A protein surface that mixes charged and oily side chains sets a binder two tasks: it must cover the nonpolar groups, and it must compensate any charge that it takes out of water. The target here, a bacterial (2Fe-2S)-binding protein, presents such a surface, built largely from loops and a short stretch of helix. The binder is a nanobody. Every structure is computed, and every judgment about binding is drawn from those models without any measurement.

Target sequence: MPLLDVEGFGTIDADDGTRLVNAVRATGADIGHRCGGQAKCTTCRVTFSEGEPGPMTRAEYDKLAQTNALGDYRLACQIRVDRPMTVTPLMLAEEMGWDNPGPEPAADVEPEAQWHEREALASEE

Starting nanobody: EVQLVESGGGLVQTGDSLRLSCAASGSVISGNLVAWFRQAPGKQRELVARVGHYGKLFYADFAKVRFTISRDTAKQTVYLQMSSLRPEDTAVYYCAVFIGTDSYWGQGTQVTVSS

Predicted complex (target, then binder):
Amino acid sequence: MPLLDVEGFGTIDADDGTRLVNAVRATGADIGHRCGGQAKCTTCRVTFSEGEPGPMTRAEYDKLAQTNALGDYRLACQIRVDRPMTVTPLMLAEEMGWDNPGPEPAADVEPEAQWHEREALASEE
Amino acid sequence: EVQLVESGGGLVQTGDSLRLSCAASGSVISGNLVAWFRQAPGKQRELVARVGHYGKLFYADFAKVRFTISRDTAKQTVYLQMSSLRPEDTAVYYCAVFIGTDSYWGQGTQVTVSS
């Protein structure tokens, strides 16, 4: 079971392939997921200090490119925990002044659970 | 439209202190999450410090002892006081404000720490 460390919230053993946004929630962190995990709102932003995967879903890549954020952070709703990871959530509901972090994300990655090399995604602009 | 302008960067020596400033257009600093990030060449952007909607402070582990975030809501300015600087702190430093589901970022200010 890969170890997930969430800065400020501690460490858990995540089942292999667990959706990162849900693993972060399991530590008690109120990470944003205002669109319900569809890569539309970007409130599930994290930065990695360890274990950042290279490939991205089309939804994550397109959203980060659209908002000029490629290389700035990742979207936890578009990532599975498949290796030891250390992350920092950037938008927490309490710190943002929200009543709640958003609708609960599904257990698996949506809208499309397929990952591609970033270079391949970039060439399809 | 929210505009953020960082200043105060420069070339300093190991052990020096430096204060970064981030001036915001409009009244956006109070009541919103404001943060400092940094990005060194070849690395991803990483959180340094933030102050939340209710005023709660959070610091990355590397910053906890040496850096202090503060804000002056009357001037709509965010500060990052950095002390005991090390070559590893060399990066472009960005301020950001998070409003709703959007974020607004400055252009960054370069901090270079020589050994």
């Amino acid at each position: 079971m890969p170890l997930l460390d969430v800065e400020g919230f501690g460490t858990i053993d995540a089942d292999d392939g667990t959706r990162l946004v849900n693993a972060v929630r399991a530590t008690g962190a109120d990470i944003g997921h205002r669109c319900g995990g569809q890569a539309k709102c970007t409130t599930c932003r994290v930065t990695f200090s360890e274990g950042e995967p290279g490939p991205m879903t089309r939804a994550e890549y397109d959203k980060l490119a659209q908002t000029n954020a490629l290389g700035d952070y990742r979207l936890a709703c578009q990532i599975r925990v498949d290796r030891p990871m250390t992350v920092t959530p950037l938008m927490l509901a309490e710190e943002m002044g929200w009543d709640n972090p958003g609708p609960e994300p599904a257990a698996d990655v949506e809208p499309e659970a397929q990952w591609h090399e970033r270079e391949a995604l970039a060439s399809e602009e | 439209e929210v505009q953020l302008v960082e200043s105060g960067g420069g070339l300093v020596q190991t052990g020096d202190s430096l204060r970064l400033s981030c001036a915001a257009s409009g009244s956006v600093i109070s009541g919103n999450l404001v943060a400092w990030f940094r990005q060194a060449p070849g690395k991803q952007r990483e959180l340094v410090a933030r102050v939340g909607h209710y005023g709660k402070l959070f610091y990355a582990d590397f910053a906890k002892v040496r850096f202090t975030i503060s804000r002056d809501t009357a001037k709509q300015t965010v500060y990052l006081q950095m002390s005991s600087l090390r070559p590893e702190d060399t990066a472009v430093y960005y301020c950001a404000v998070f409003i709703g589901t959007d974020s607004y970022w400055g252009q960054g200010t370069q901090v270079t720490v020589s050994s």

Residues are numbered sequentially along each chain, not by an antibody convention. In the starting design, which is the first running best, the nanobody's three binding loops (CDR1, CDR2 and CDR3) and part of its framework gather around the target segment from T88 to G97. CDR3 also reaches target R34, T43 and R45.

The first variant changes D to Q at position 102 of the binder, and predicted affinity decreases. This CDR3 aspartate only grazes target R45, yet with glutamine the nanobody has no reliable placement. The negative charge may attract the arginine even without close contact.

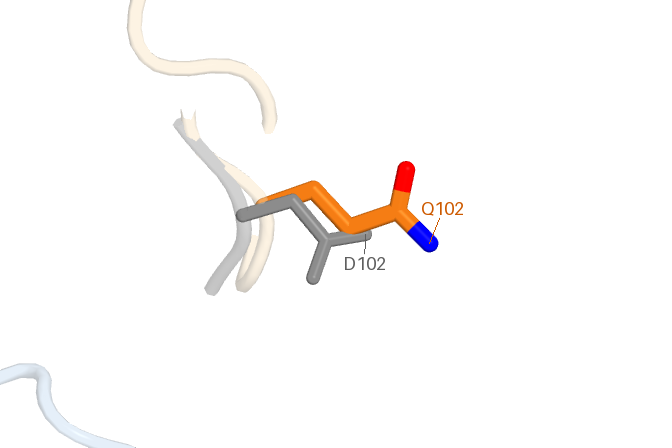
D to Q at position 102, overlaid on the earlier pose, with the old side chain gray and the new one orange; target residues, blue in other close-ups, are too distant to appear. In every panel, a dashed line is a polar contact in that particular model; the discussion ignores those that don't recur across predictions.

Changing H to R at position 53 together with T to E at position 101 is predicted to be harmful. In CDR2, H53 makes a backbone-to-backbone hydrogen bond with target E95 and rests on M96 and G97, while T101 in CDR3 lies against target R34 and T43. The variant's binding geometry is uncertain, and either mutation could be responsible.

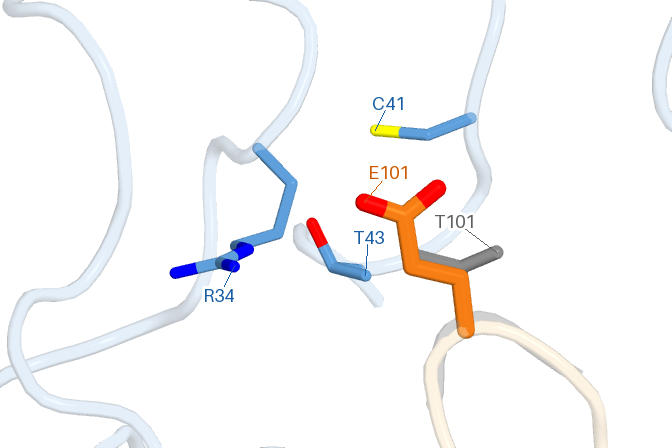
T to E at position 101, with target R34, C41 and T43.

With H to R at position 53 alone, predicted affinity also decreases, and no dependable complex emerges. Arginine is therefore unfavorable in the starting design even without the glutamate. Histidine's fit against target M96 and G97 may matter here, but the contacts do not establish a cause.

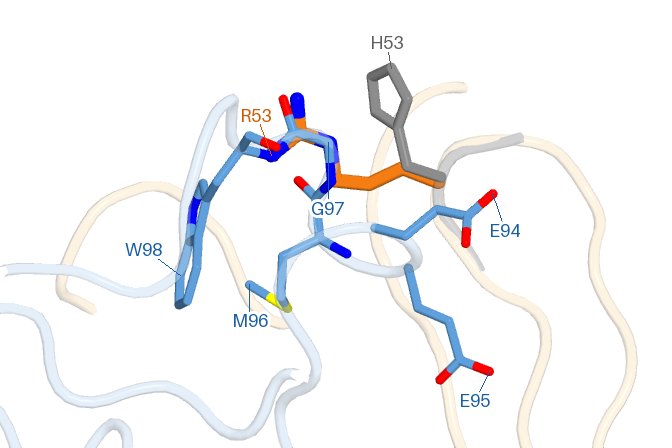
H to R at position 53, overlaid on the earlier pose beside target E94 through W98.

A variant with L to V at position 33 lowers predicted affinity. The CDR1 leucine sits against target E95 and M96, and with valine the model cannot settle on a placement. Valine is also hydrophobic, but it is shorter and may not reach that surface.

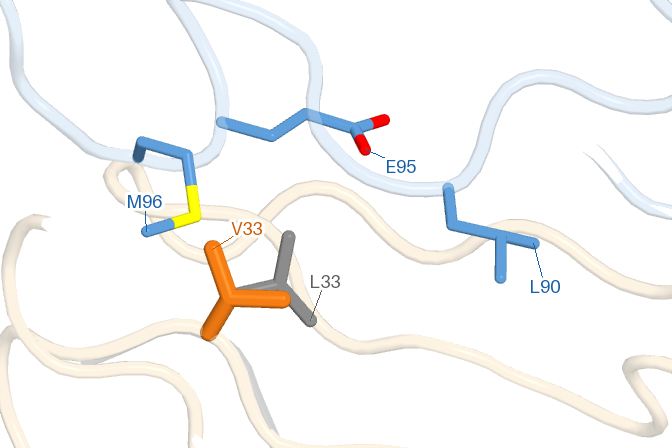
L to V at position 33, overlaid on the earlier pose near target L90, E95 and M96.

Combining Y to N at position 54 with S to D at position 103 greatly increases predicted affinity. In CDR2, a tyrosine lying against target E94 and G97 gives way to an asparagine that hydrogen bonds to E94. In CDR3, serine's hydrogen bond to target R45 becomes a salt bridge, with added packing. Elsewhere, binder F58 takes over from L47 in touching target T88, the backbone of binder G100 gains a hydrogen bond to target W98, and binder Q44 loses its bond to the backbone of target F48. Better polar pairing plausibly explains the gain, though neither mutation can be credited separately. Both are carried into the new running best.

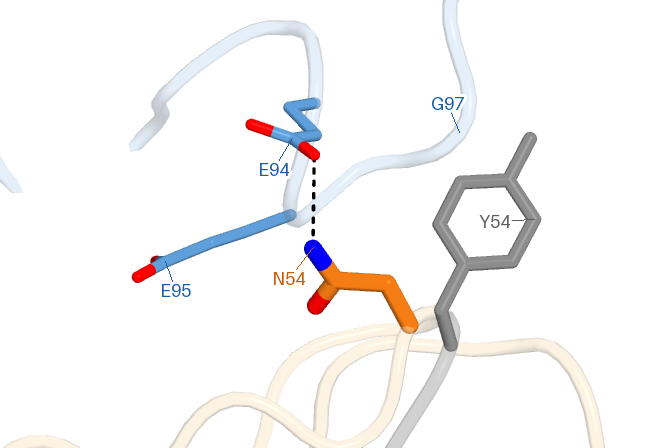
Y to N at position 54, with target E94, E95 and G97.

On this background, G to Y at position 52 is predicted to be very harmful. The CDR2 glycine just brushes target E95, and tyrosine leaves the complex poorly defined. There may be no room for a ring, or the loop may need a backbone shape that glycine adopts most easily.

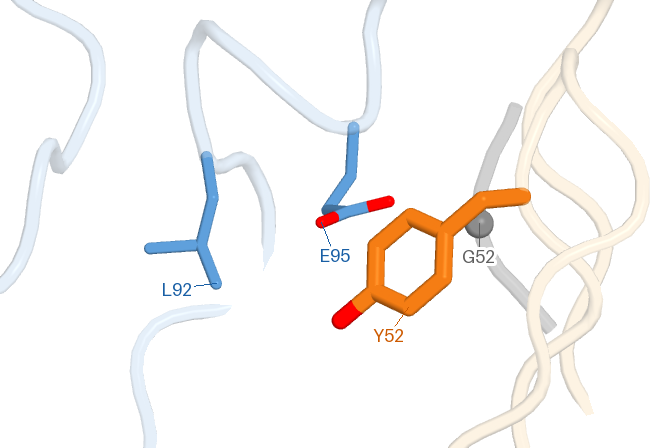
G to Y at position 52, with target L92 and E95.

When the mutation is F to T at position 58, predicted affinity falls sharply. The CDR2 phenylalanine spans target E7 and T88, two distant parts of the chain, and the threonine variant has no trustworthy pose. A small polar side chain probably cannot replace the ring's broad face.

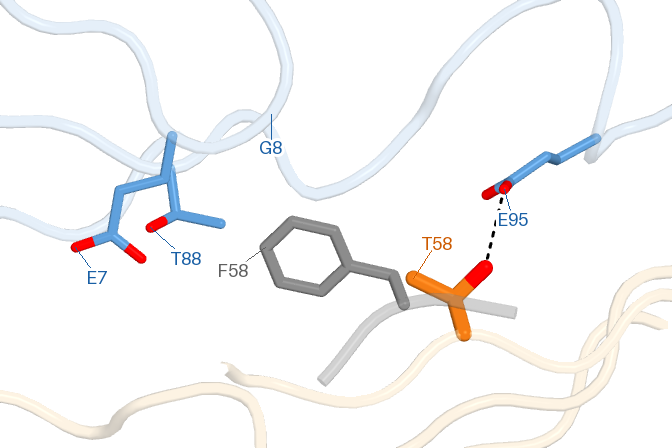
F to T at position 58, with target E7, G8, T88 and E95.

Changing F to Y at position 98 is predicted to be helpful. Both versions of this CDR3 ring lie against target M91 and M96, whose flexible, polarizable side chains suit an aromatic partner. The added hydroxyl makes no identified hydrogen bond, so the contacts leave the gain unexplained. Y98 joins the running best.

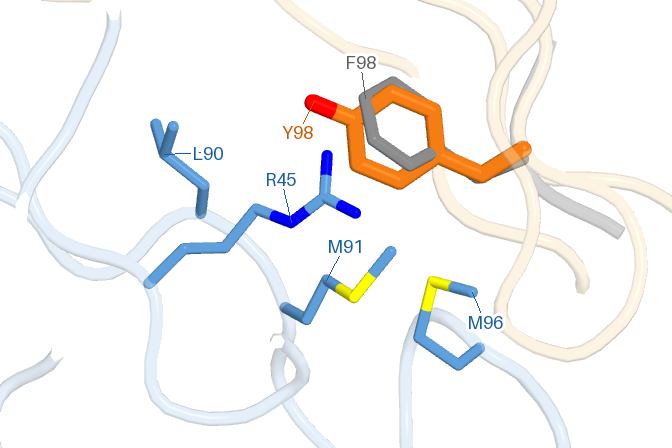
F to Y at position 98, with target R45, L90, M91 and M96.

Pairing R to P at position 50 with Y to K at position 98 causes a large decrease in predicted affinity. In CDR2, R50 hydrogen bonds to the backbone of target P89 and forms a salt bridge with E95. Proline can do neither, and lysine would put a charge where the binder's ring meets the two target methionines. Either change could explain why no convincing complex forms.

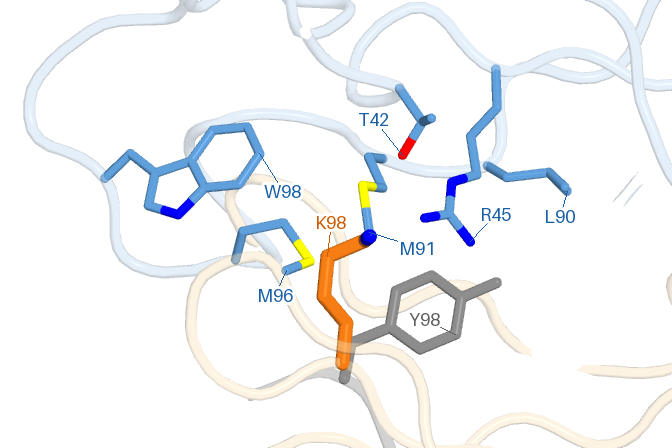
Y to K at position 98, overlaid on the earlier pose near target R45, M91, M96 and W98.

The next variant returns to H to R at position 53, and predicted affinity increases. Arginine keeps the backbone hydrogen bond with target E95 and the packing against M96, gives up contact with G97, and adds a hydrogen bond to the M96 backbone. Neighboring binder N54 now touches target E94 without hydrogen bonding to it. The same mutation is unfavorable in the starting design, so its value appears to depend on one or more of binder N54, Y98 and D103, which may help position it for the new bond. R53 is kept in the running best.

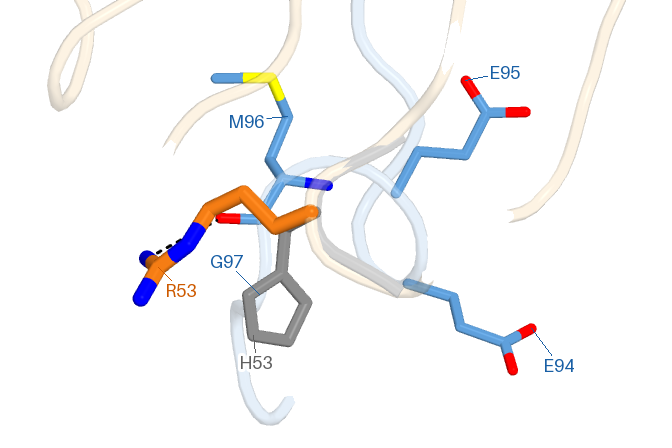
H to R at position 53, with target E94, E95, M96 and G97.

Together, L to F at position 33 and T to R at position 101 are predicted to be strongly harmful. Beforehand, binder L33 lies against target E95 and M96, while binder T101 touches target T43 and hydrogen bonds through its backbone to target R45. Afterward the pose is unresolved. Both replacements are larger, so crowding at either site is plausible, as is repulsion between the new arginine and the target's nearby positive charges.

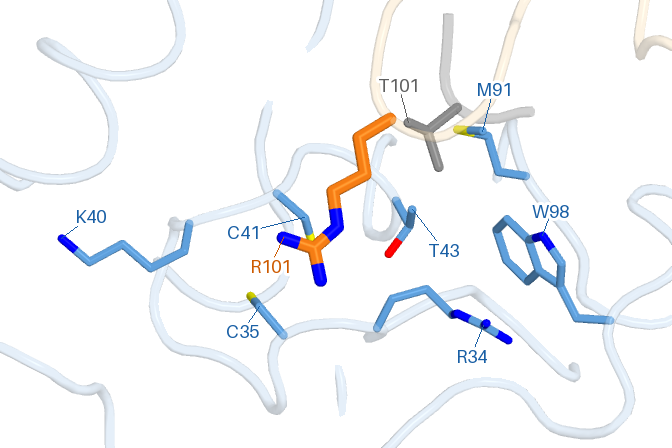
T to R at position 101, with target residues including R34, K40, C41 and T43.

With R to D at position 50 and Y to H at position 98, predicted affinity drops steeply. Aspartate would face target E95 with a like charge in place of a salt bridge, and histidine offers target M91 and M96 a smaller, more polar ring. The model finds no clear arrangement, and this variant cannot separate the two effects.

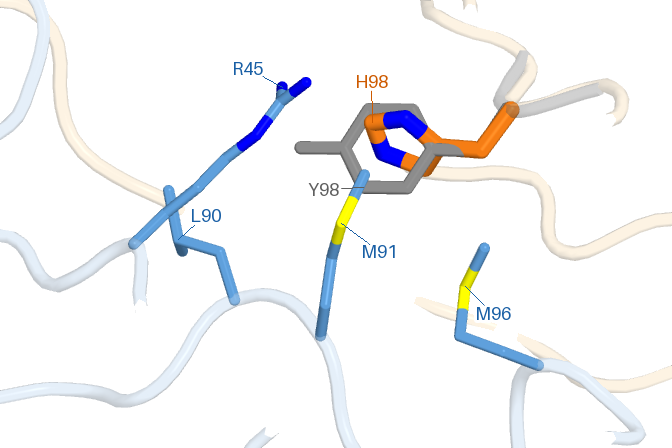
Y to H at position 98, overlaid on the earlier pose near target R45, L90, M91 and M96.

The single mutation R to S at position 50 greatly decreases predicted affinity and leaves the nanobody's placement in doubt. Serine can donate a hydrogen bond, but it is uncharged and probably too short to link target P89 and E95 as arginine does.

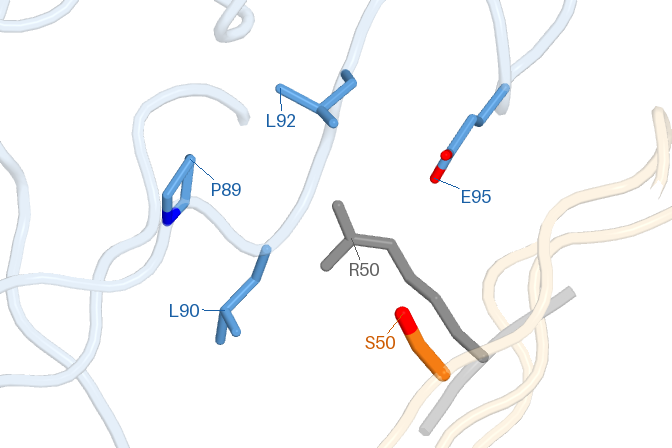
R to S at position 50, with target P89, L90, L92 and E95.

A variant carrying R to E at position 50 and G to S at position 52 is predicted to be very harmful. It reverses the charge paired with target E95 and adds a side chain where glycine approaches that same residue. No credible pose results. Losing the arginine may be enough, so the serine's own effect is unknown.

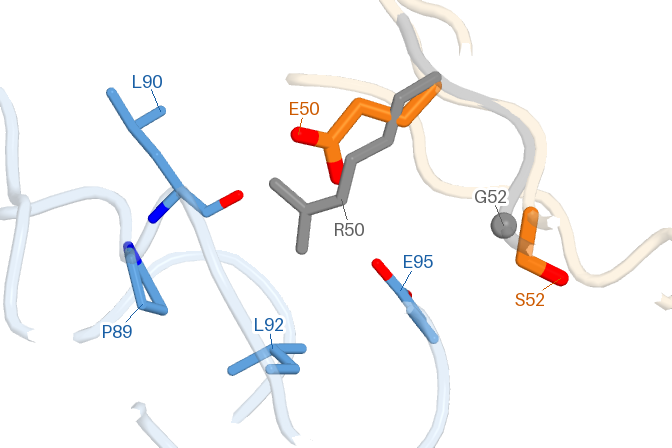
R to E at position 50 and G to S at position 52, overlaid on the earlier pose near target P89, L90, L92 and E95.

After R to M at position 50, predicted affinity is far lower and the complex is again ill defined. Methionine preserves much of arginine's length but can neither pair with target E95 nor donate a hydrogen bond to the P89 backbone. This suggests that the position depends on arginine's charged tip as well as its reach.

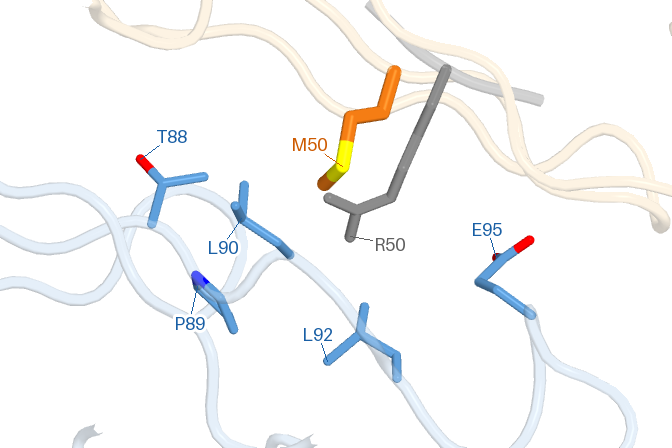
R to M at position 50, with target T88, P89, L90, L92 and E95.

Introducing R to A at position 53 and F to W at position 58 markedly decreases predicted affinity. Alanine retains the backbone bond with target E95, which needs no particular side chain, but loses both the hydrogen bond and the packing with M96. Tryptophan still meets target E7 and G8 but trades T88 for F9. In the framework, Q44 loses its hydrogen bond to the backbone of target G71, and binder L47 parts from target L90. The interface seems to loosen in several places, and the cost cannot be assigned to one mutation.

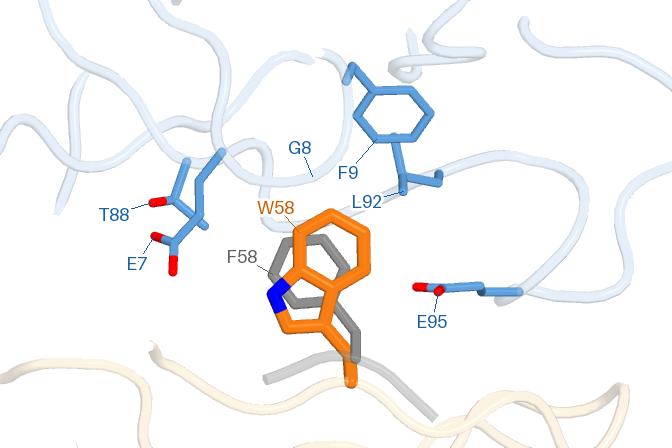
F to W at position 58, with target residues including E7, G8, F9 and T88.

The combination of L to K at position 33 and N to G at position 54 is predicted to be severely harmful, with no well-supported pose. Lysine might seem a match for target E95, but it replaces a leucine that also covers nonpolar target M96. Glycine removes the side chain at the contact with target E94 and may make CDR2 more flexible. Either could contribute.

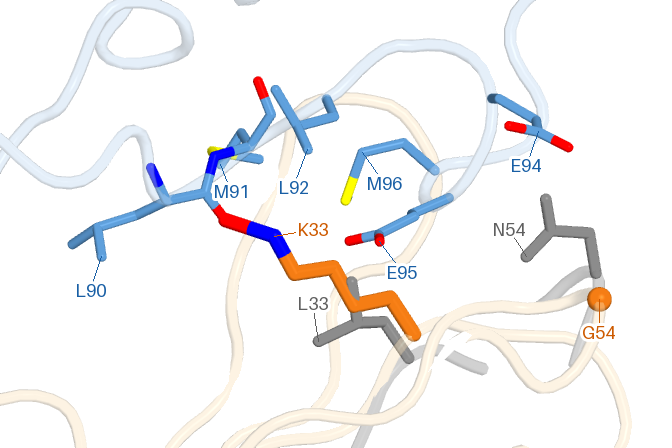
L to K at position 33 and N to G at position 54, with target residues including L90, E94, E95 and M96.

On its own, Y to H at position 98 brings a large decrease in predicted affinity. Histidine gives up the packing against target M91 and M96 and only skims target R45. Binder L33 also loses contact with target E95, and binder Q44 its bond to the target G71 backbone. Since phenylalanine and tyrosine both engage the methionines, a larger, more hydrophobic ring appears to be what suits them.

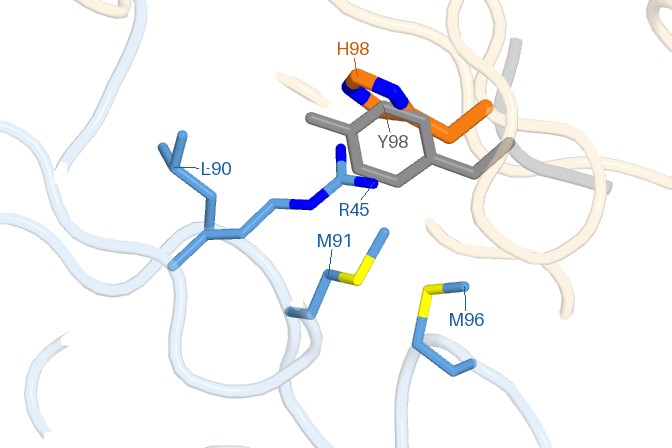
Y to H at position 98, with target R45, L90, M91 and M96.

Changing G to V at position 52 along with D to G at position 103 sharply reduces predicted affinity. Valine adds branched bulk near target E95, while glycine removes the salt bridge to target R45. The nanobody can no longer be placed reliably, perhaps through crowding, lost charge pairing or both.

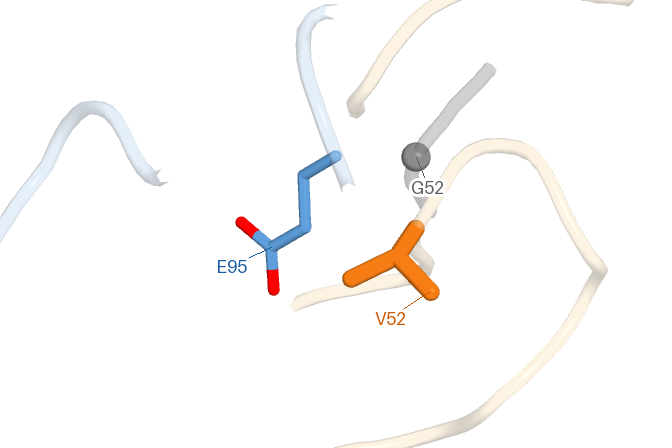
G to V at position 52, with target E95.

The best design overall carries four mutations: H to R at position 53, Y to N at position 54, F to Y at position 98 and S to D at position 103. Its interface is modelled with confidence, and its predicted affinity is far above that of the starting nanobody.

Final sequence: EVQLVESGGGLVQTGDSLRLSCAASGSVISGNLVAWFRQAPGKQRELVARVGRNGKLFYADFAKVRFTISRDTAKQTVYLQMSSLRPEDTAVYYCAVYIGTDDYWGQGTQVTVSS

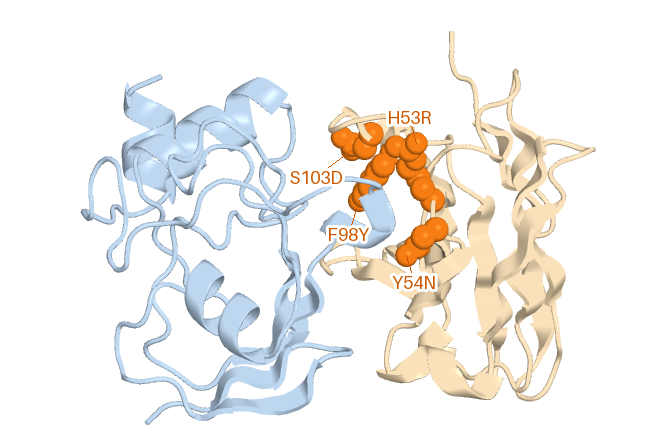
The whole final complex, with the target pale blue, the binder pale orange and the side chains that differ from the start as orange spheres.

The predictions favor a binder that answers this target's charges while covering its methionines. Binder position 50 calls for arginine, linking target E95 to the P89 backbone, and every variant lacking it fares far worse. Position 98 calls for a six-membered aromatic ring against target M91 and M96, with tyrosine preferred to phenylalanine. Binder L33 adds cover over target E95 and M96, and binder F58 spans target E7, G8 and T88. Aspartate at position 103, facing target R45, and asparagine at position 54, beside target E94, are favored as a pair. Arginine at position 53 helps when that pair and Y98 are present. In the framework, F37 and L47 lie against target L90 and binder R45 pairs with target D72, although no variant tests these positions.

The predictions argue against shortening binder L33, replacing the rings at positions 58 and 98 with smaller polar groups, or putting bulk at G52. They also disfavor glutamine in place of D102, at least in the starting design. Even residues that make only glancing contact with this target can matter to predicted binding.